# Mutational analysis of a nanobody against a ModE family transcriptional regulator

Target, a bacterial ModE family regulator (possibly a single domain): MRCEIRLLLYDPAGRPFMGVGTLWLLQRIDALASVRQAALDMEMSYPKALRMIQQLENQLGQPVVVRTRGGRAHGGAVLTPFGRGFVEGYIQLIHELQDTADARISGFIRPPG

Starting nanobody, 124 residues: QVQLVESGGGLVQPGGSLRLSCAASGFTFGILGAGWFRQDPGKEREFVAALDWGNGYTAYADSVKGRFTISRDNAKNTLYLQMNNPKPEDTAVYYCARLRGYIGRYTESDADYWGQGTQVTVSS

Here is the predicted structure of the unmutated complex.
Amino acid sequence: MRCEIRLLLYDPAGRPFMGVGTLWLLQRIDALASVRQAALDMEMSYPKALRMIQQLENQLGQPVVVRTRGGRAHGGAVLTPFGRGFVEGYIQLIHELQDTADARISGFIRPPG
Amino acid sequence: QVQLVESGGGLVQPGGSLRLSCAASGFTFGILGAGWFRQDPGKEREFVAALDWGNGYTAYADSVKGRFTISRDNAKNTLYLQMNNPKPEDTAVYYCARLRGYIGRYTESDADYWGQGTQVTVSS
Repeated sequence: MRCEIRLLLYDPAGRPFMGVGTLWLLQRIDALASVRQAALDMEMSYPKALRMIQQLENQLGQPVVVRTRGGRAHGGAVLTPFGRGFVEGYIQLIHELQDTADARISGFIRPPG
Repeated sequence: QVQLVESGGGLVQPGGSLRLSCAASGFTFGILGAGWFRQDPGKEREFVAALDWGNGYTAYADSVKGRFTISRDNAKNTLYLQMNNPKPEDTAVYYCARLRGYIGRYTESDADYWGQGTQVTVSS
């Protein structure tokens, strides 16, 4: 049996600024080296993708995405070293929570004999 | 232009081994998930194994755990599945998939790109 952990990070005002949608976007930016191509691949508007990135960067106080020289149609971009580390840490935390949940859930789904 | 191309399928004896490859082009795996699924005709694709490319975390279906190993070659942008001690029930078309998010989700709905598949047949 497996469970799925979804981790939302909230700002002090109670607004979410990091979750699965932003993770998917950052992964596509890394894969395609382009914010515009990443947004198109997700069927997301370019302005929405930019807002999601800006909201994350505002809360983390660090750039996560930086434009690369020579990108076409304003789409050339890479994750910063900080941004890559953040995404990897976010994913690693979910795996640790997932392993803990998997170990614990069988204890309360199966009634004691 | 995103492509996943599987190779290495074929006929294998029970107790033997086979290695599947999946070469990616048009993107880099980077920090994406990548996985293998398999399918019998007329059924949904079933999860086999997955890997988080960035941190190397892996997950396996119970039916293949201990026998199959998923791995990657970052320089070649290529995913592998080492199939040791295959059984007749492992016979299927094997598909490579690019996975969104993290690999805690084990259904075909987690995949956003698929390869064309490669047939693996384990003789009886």

The site combines target helices carrying W24, Q27, R28, D30, A31, D41, V87, I94 and H95 with the N-terminal loop from R2 to R6. The binder's CDR1 lies over Q27, D30 and A31, CDR2 meets H95, and CDR3 stretches from D41 to the loop. Numbering is sequential along each chain, not by an antibody scheme.

All structures and outcomes are computed, not measured, and real binding may differ. Each step mutates the reference, the best design so far, and is compared with it.

## Step 1: G33S and Y102L

G33S with Y102L leaves predicted affinity about unchanged, and the starting design remains the reference. In CDR3, L102 trades a hydrogen bond with the target's I5 backbone for packing against L23 and I91 and a backbone bond to H95. Lost contacts with target Q27 and E4 may offset these gains. Binder position 33 makes no stable contact either way.

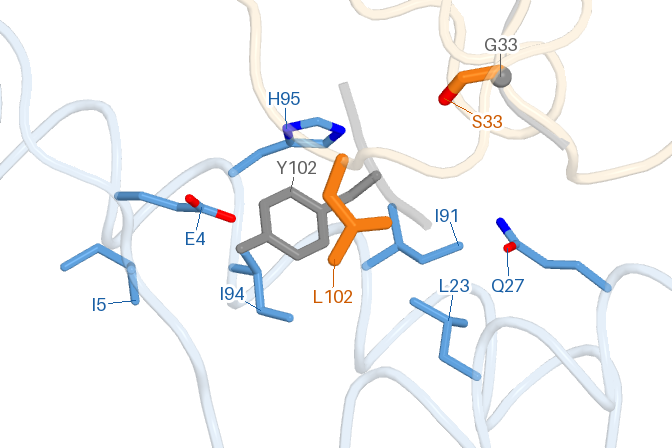
Y102L and G33S near target I5, L23, I91 and I94, with old side chains gray, new ones orange and target residues blue. These views use one predicted model apiece and draw its polar contacts as dashes; the text counts only contacts that most of the models share.

## Step 2: L32V and G101Q

The L32V and G101Q variant ranks far lower. In the reference, binder L32 rests against target Q27 and A31, and the G101 backbone bonds to Q27. The variant cannot be placed reliably, so the cause is unresolved.

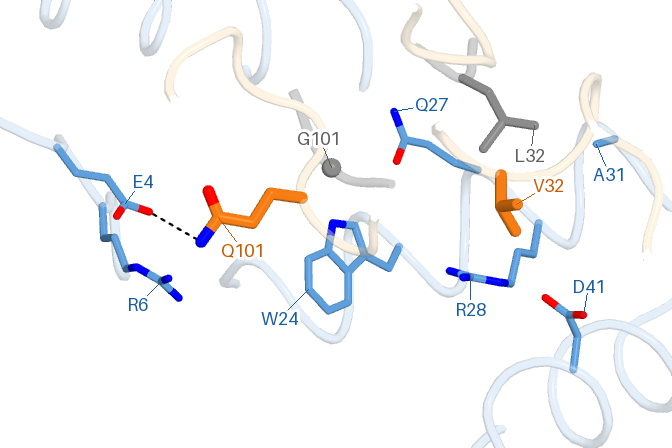
G101Q and L32V with target W24, Q27, R28 and A31.

## Step 3: W53N and Y102P

W53N with Y102P is predicted to improve binding greatly, and both are kept. P102 gives up the tyrosine's bond to target I5 but packs against L23 as well as I94, a nonpolar surface suited to its compact ring. Proline may also stiffen CDR3, whose backbone gains a bond to target W24 and loses one to Q27. Binder position 53 has no stable contact before or after, although an indirect contribution is possible.

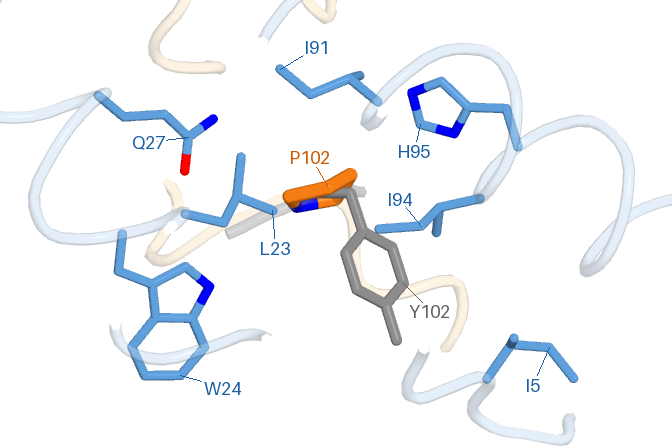
Y102P among target I5, L23, W24 and I94.

## Step 4: G30P and Y57H

Predicted affinity is much lower with G30P and Y57H. Binder G30 originally grazes target D30, while Y57 lies against H95 and hydrogen-bonds to D99. Proline could distort CDR1, or histidine could fall short of D99, but the modelled complex is too uncertain to tell.

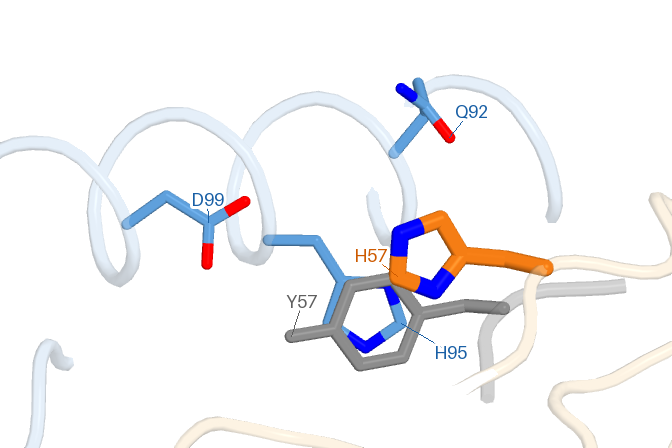
Y57H beside target Q92, H95 and D99.

## Step 5: T28W and R100F

T28W and R100F together rank far lower. W28 loses the backbone-to-backbone hydrogen bond with target A31. F100 packs against target W24 and R28, but without the backbone bonds that R100 makes to both. Aromatic bulk apparently fails to compensate for these bonds.

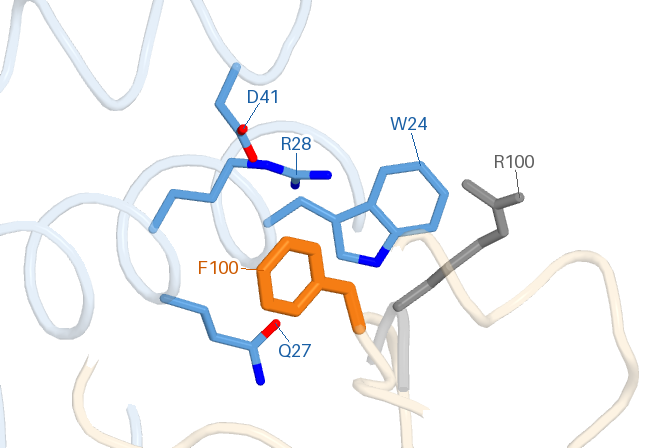
R100F with target W24, Q27 and R28.

## Step 6: I31E and G101N

Combining I31E with G101N is predicted to impair binding severely, and no dependable placement emerges. Binder I31 sits among target Q27, D30, V87 and E88, where a glutamate would face acidic neighbours. G101 only brushes target W24 and Q27, but the loop may need its flexibility.

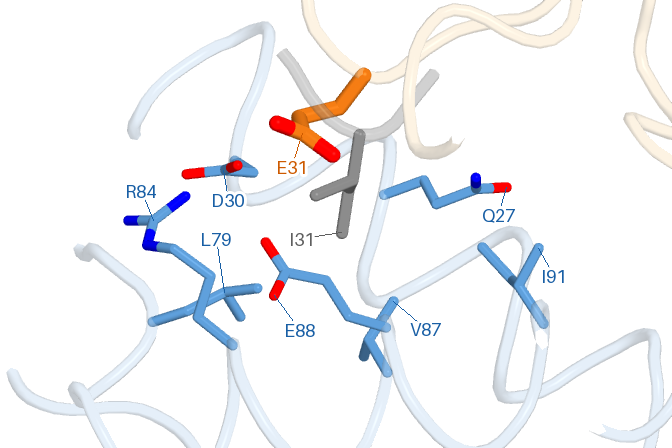
I31E near target D30, V87 and E88.

## Step 7: N55D and P102Y

With N55D and P102Y, the design ranks far lower. Its position on the target is uncertain. Binder N55 lies at the fringe, near target Q92 and H95, whereas P102 packs against L23 and I94, making the restored tyrosine the more plausible cause.

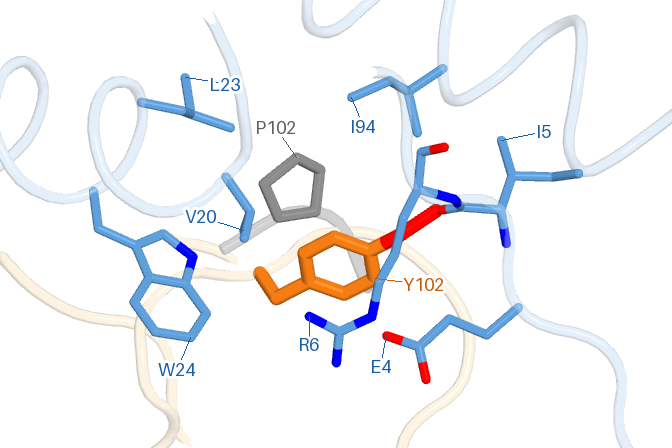
P102Y with target I5, L23, W24 and I94.

## Step 8: Y57D and R105F

Y57D plus R105F gives much lower predicted affinity. D57 scarcely reaches target H95 and loses the bond to D99, whose charge it now shares. F105 packs against target R2 but cannot replace the arginine's salt bridge with E4. Either loss could matter.

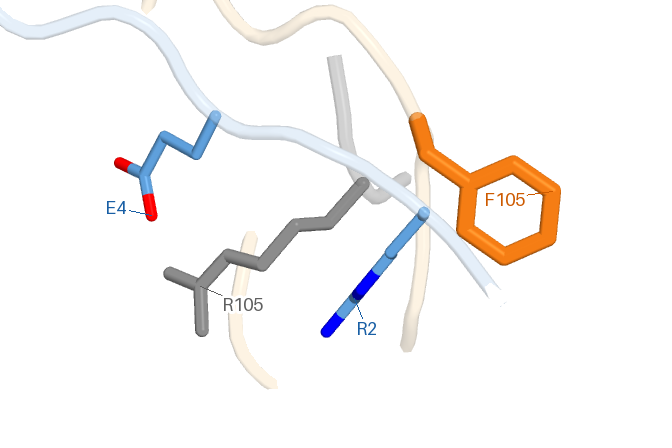
R105F beside target R2 and E4.

## Step 9: G30N and Y57I

The G30N and Y57I pair ranks far lower. I57 still touches target H95 but has no hydroxyl for D99. N30 adds no contact, and neighbouring binder I31 loses its backbone bond to target D30, suggesting a disturbed CDR1.

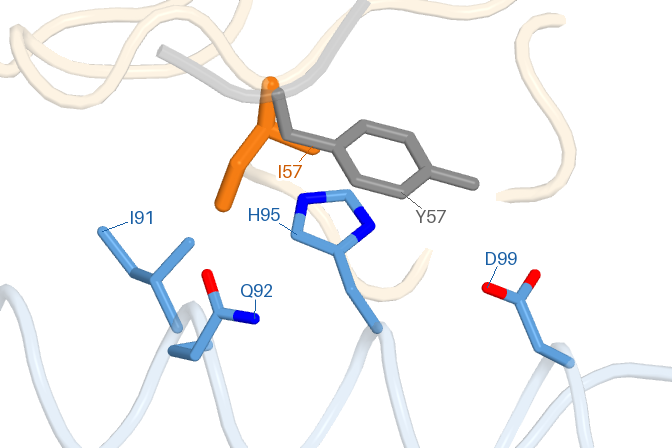
Y57I with target Q92, H95 and D99.

## Step 10: L32I and N55D

Predicted affinity is higher with L32I and N55D, and this variant becomes the reference. I32 extends its packing from target Q27 to R28 and A31, while D55 settles against I91 and Q92. The broader packing seems to outweigh the loss of binder I31's backbone bond to Q27. Tolerance of D55 here also points to P102Y as the liability in step 7.

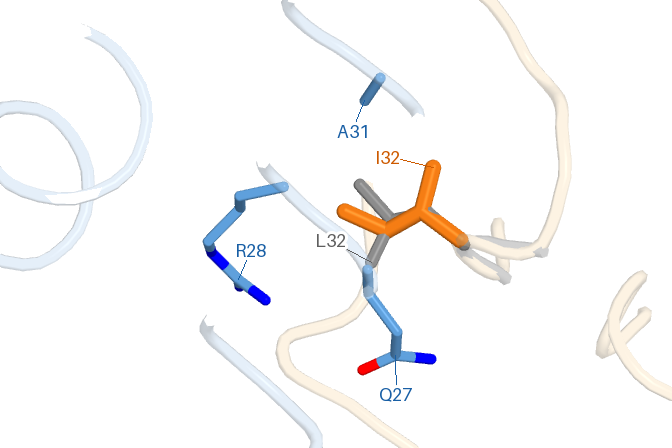
L32I against target Q27, R28 and A31.

## Step 11: I31L and G104Q

I31L and G104Q are predicted to improve binding, and both carry forward. L31 recovers the backbone bond to target Q27 and packs against D30, R84, V87 and E88. Where G104 offers only a backbone bond to target R2, Q104 contacts E4, I5, I94 and Q98, hydrogen-bonding with I5 and Q98. This bridge from loop to helix plausibly helps, although the mutations are not separated. Some contacts disappear, including binder Y57's bond to target D99.

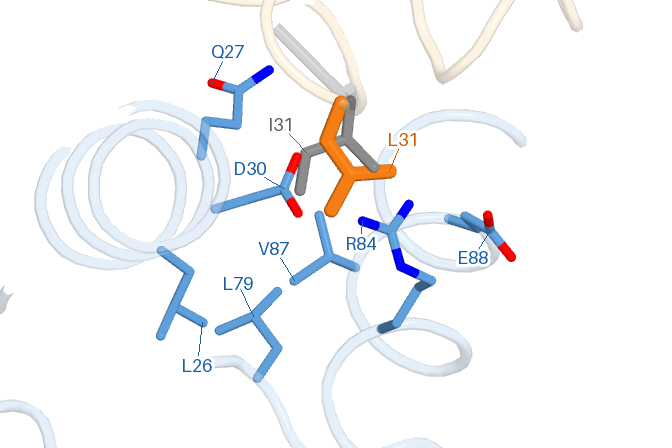
I31L among target Q27, D30, R84, V87 and E88.

## Step 12: L99R and R100L

The design with L99R and R100L ranks lower. R99 finds no stable partner. L100 spreads over target W24, Q27 and R28 but loses the backbone bond to R28, and binder D52 loses its bond to H95. New contacts, including a backbone bond from binder G101 to Q27, seem insufficient to compensate.

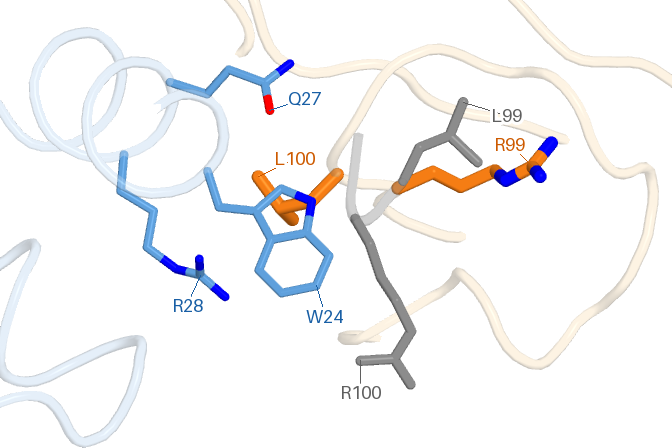
R100L and L99R with target W24, Q27 and R28.

## Step 13: T28L and N53R

T28L with N53R lowers predicted affinity sharply. L28 preserves the backbone bond to target A31. Binder N53, which in this reference bonds to the target's E88 backbone, gives way to an arginine that pairs with D30 but approaches positively charged R84. Binder L31 loses its backbone bonds, suggesting that the long side chain intrudes on its site.

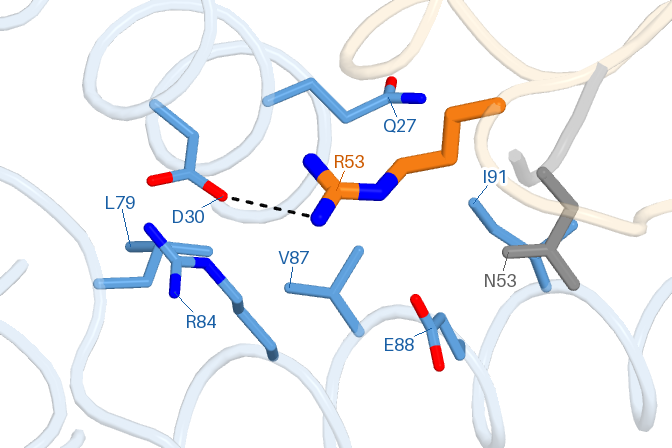
N53R near target D30, R84, E88 and I91.

## Step 14: I32H and D112W

I32H and D112W are predicted to impair binding strongly. H32 touches target Q27 instead of R28 and A31. W112 packs against target R28 and bonds to D41, but the aspartate's salt bridge with R28 is gone. Both mutations may therefore loosen the hold on this arginine.

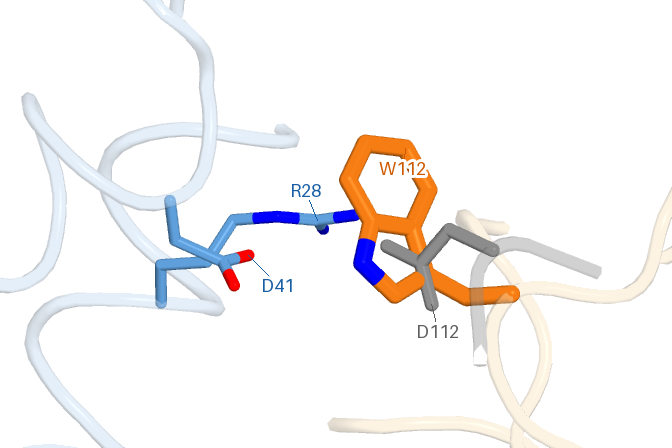
D112W with target R28 and D41.

## Step 15: Y57I and Y106K

Y57I with Y106K ranks about level, and the reference stands. I57 packs against target Q92 as well as H95. K106 stays against target R2, despite their like charges and the loss of tyrosine's hydrogen bond. The contrast with step 9 may reflect the absence of G30N, or a reference that already lacks the D99 bond.

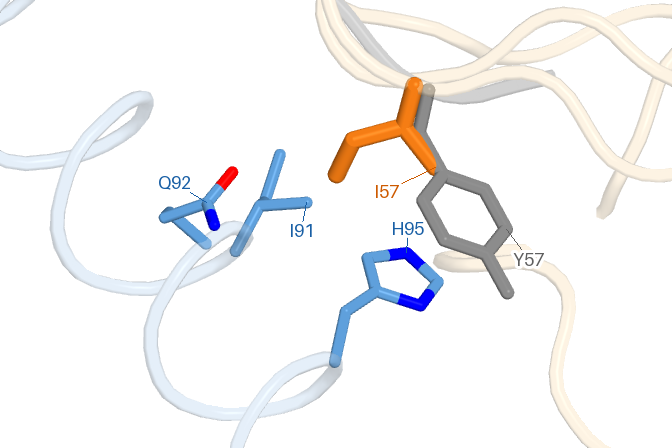
Y57I beside target I91, Q92 and H95.

## Step 16: L31Q and R100L

Predicted affinity is far lower for L31Q with R100L, and the binding geometry is unresolved. R100L accompanies a milder decline in step 12, which casts suspicion on L31Q. A polar amide probably substitutes poorly for leucine against target V87.

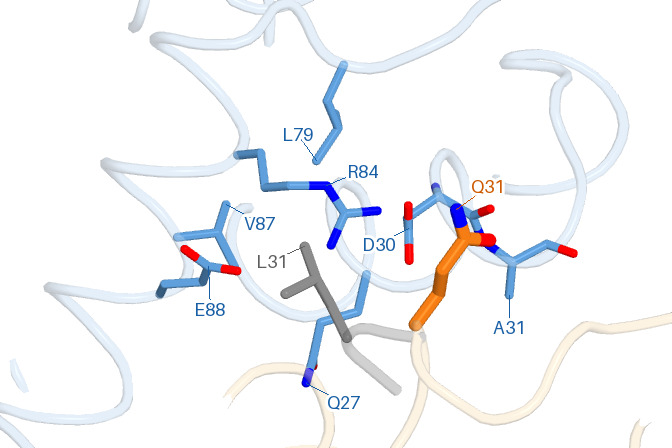
L31Q, overlaid on the earlier design's pose, with target D30, R84, V87 and E88.

## Step 17: G101R and Q104Y

G101R combined with Q104Y ranks much lower. Y104 retains the bond to target I5 but leaves I94 and Q98, breaking the bridge to the helix. R101 packs against target W24, while binder R100 loses its bond to R28 and P102 its contact with L23. The added bulk appears to displace CDR3.

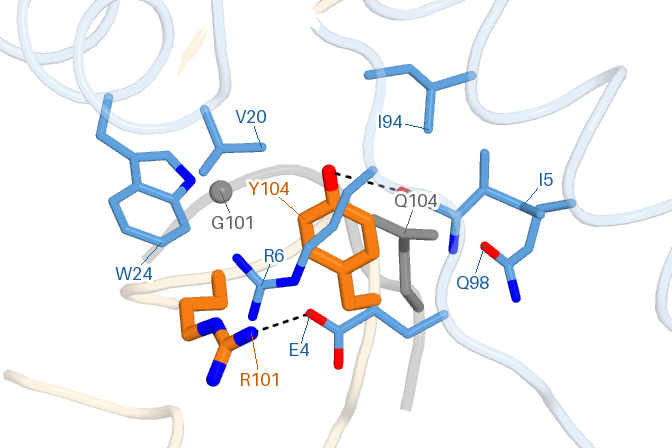
Q104Y and G101R with target I5, W24, I94 and Q98.

## Step 18: I32L and Q104G

The reversions I32L and Q104G lower predicted affinity. Binder L32 exchanges target R28 for Q27, and G104 is left with a backbone bond to R2. Contacts with target I94, Q98 and D99 form elsewhere but apparently do not make up the difference.

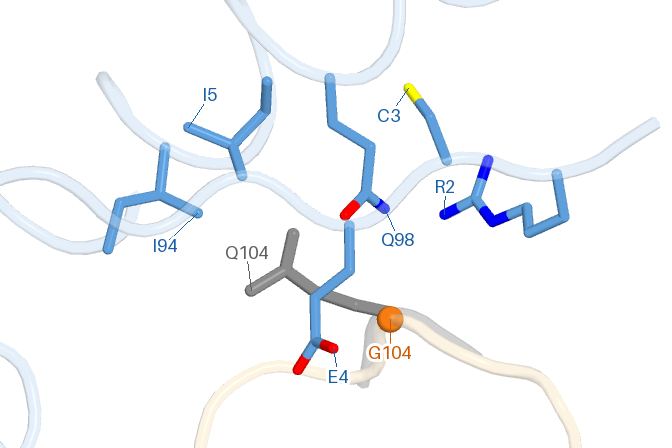
Q104G near target R2, E4, I5, I94 and Q98.

## Step 19: L31S and I32Y

L31S with I32Y is predicted to impair binding heavily, and the variant has no reliable placement. Serine may be too small and polar to replace leucine against target V87, and tyrosine too large beside R28 and A31.

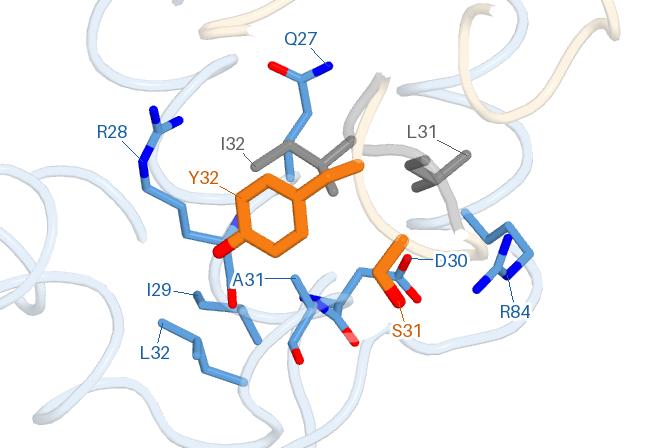
L31S and I32Y, overlaid on the earlier design's pose, with target R28, D30, A31 and R84.

## The best design and what the predictions favor

The step 11 design ranks highest, far above the start: QVQLVESGGGLVQPGGSLRLSCAASGFTFGLIGAGWFRQDPGKEREFVAALDNGDGYTAYADSVKGRFTISRDNAKNTLYLQMNNPKPEDTAVYYCARLRGPIQRYTESDADYWGQGTQVTVSS

It carries I31L, L32I, W53N, N55D, Y102P and G104Q, and its interface is predicted with confidence.

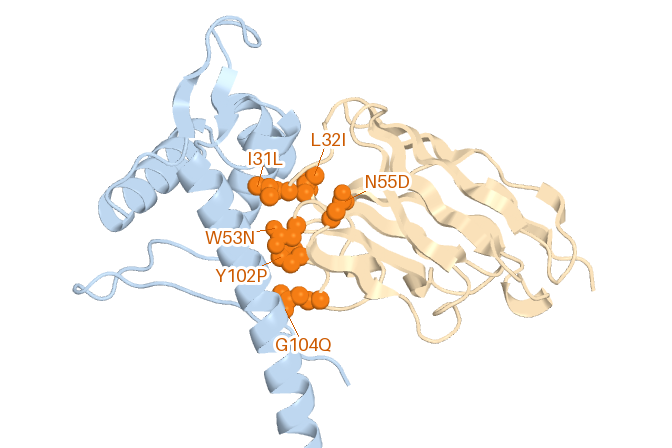
The whole complex, with the target pale blue, the binder pale orange and side chains that differ from the start as orange spheres.

Because the mutations come in pairs, preferences at single positions are inferences. In CDR1, the predictions favor medium-sized aliphatic side chains: leucine at 31 against target V87 and its neighbours, and isoleucine at 32 against R28 and A31. Backbone bonds from binder positions 28 and 31 secure this loop. In CDR2, they favor short polar residues, with D52 bonding to target H95 and N53 to the E88 backbone. Position 57 suits a side chain large enough to pack against H95.

In CDR3, the predictions favor a compact nonpolar residue at 102, with proline against target L23, and glutamine at 104 linking I5 to Q98. They also favor retaining binder R100 against W24, along with the salt bridges from binder R98, R105 and D112 to target D41, E4 and R28, respectively.

The changes to avoid, according to these predictions, are polar residues at binder position 31, aromatic rings at 32, arginine at 53, replacement of G30 or G101, and bulky substitutions that cost a salt bridge or the backbone bonds to target R28 and A31.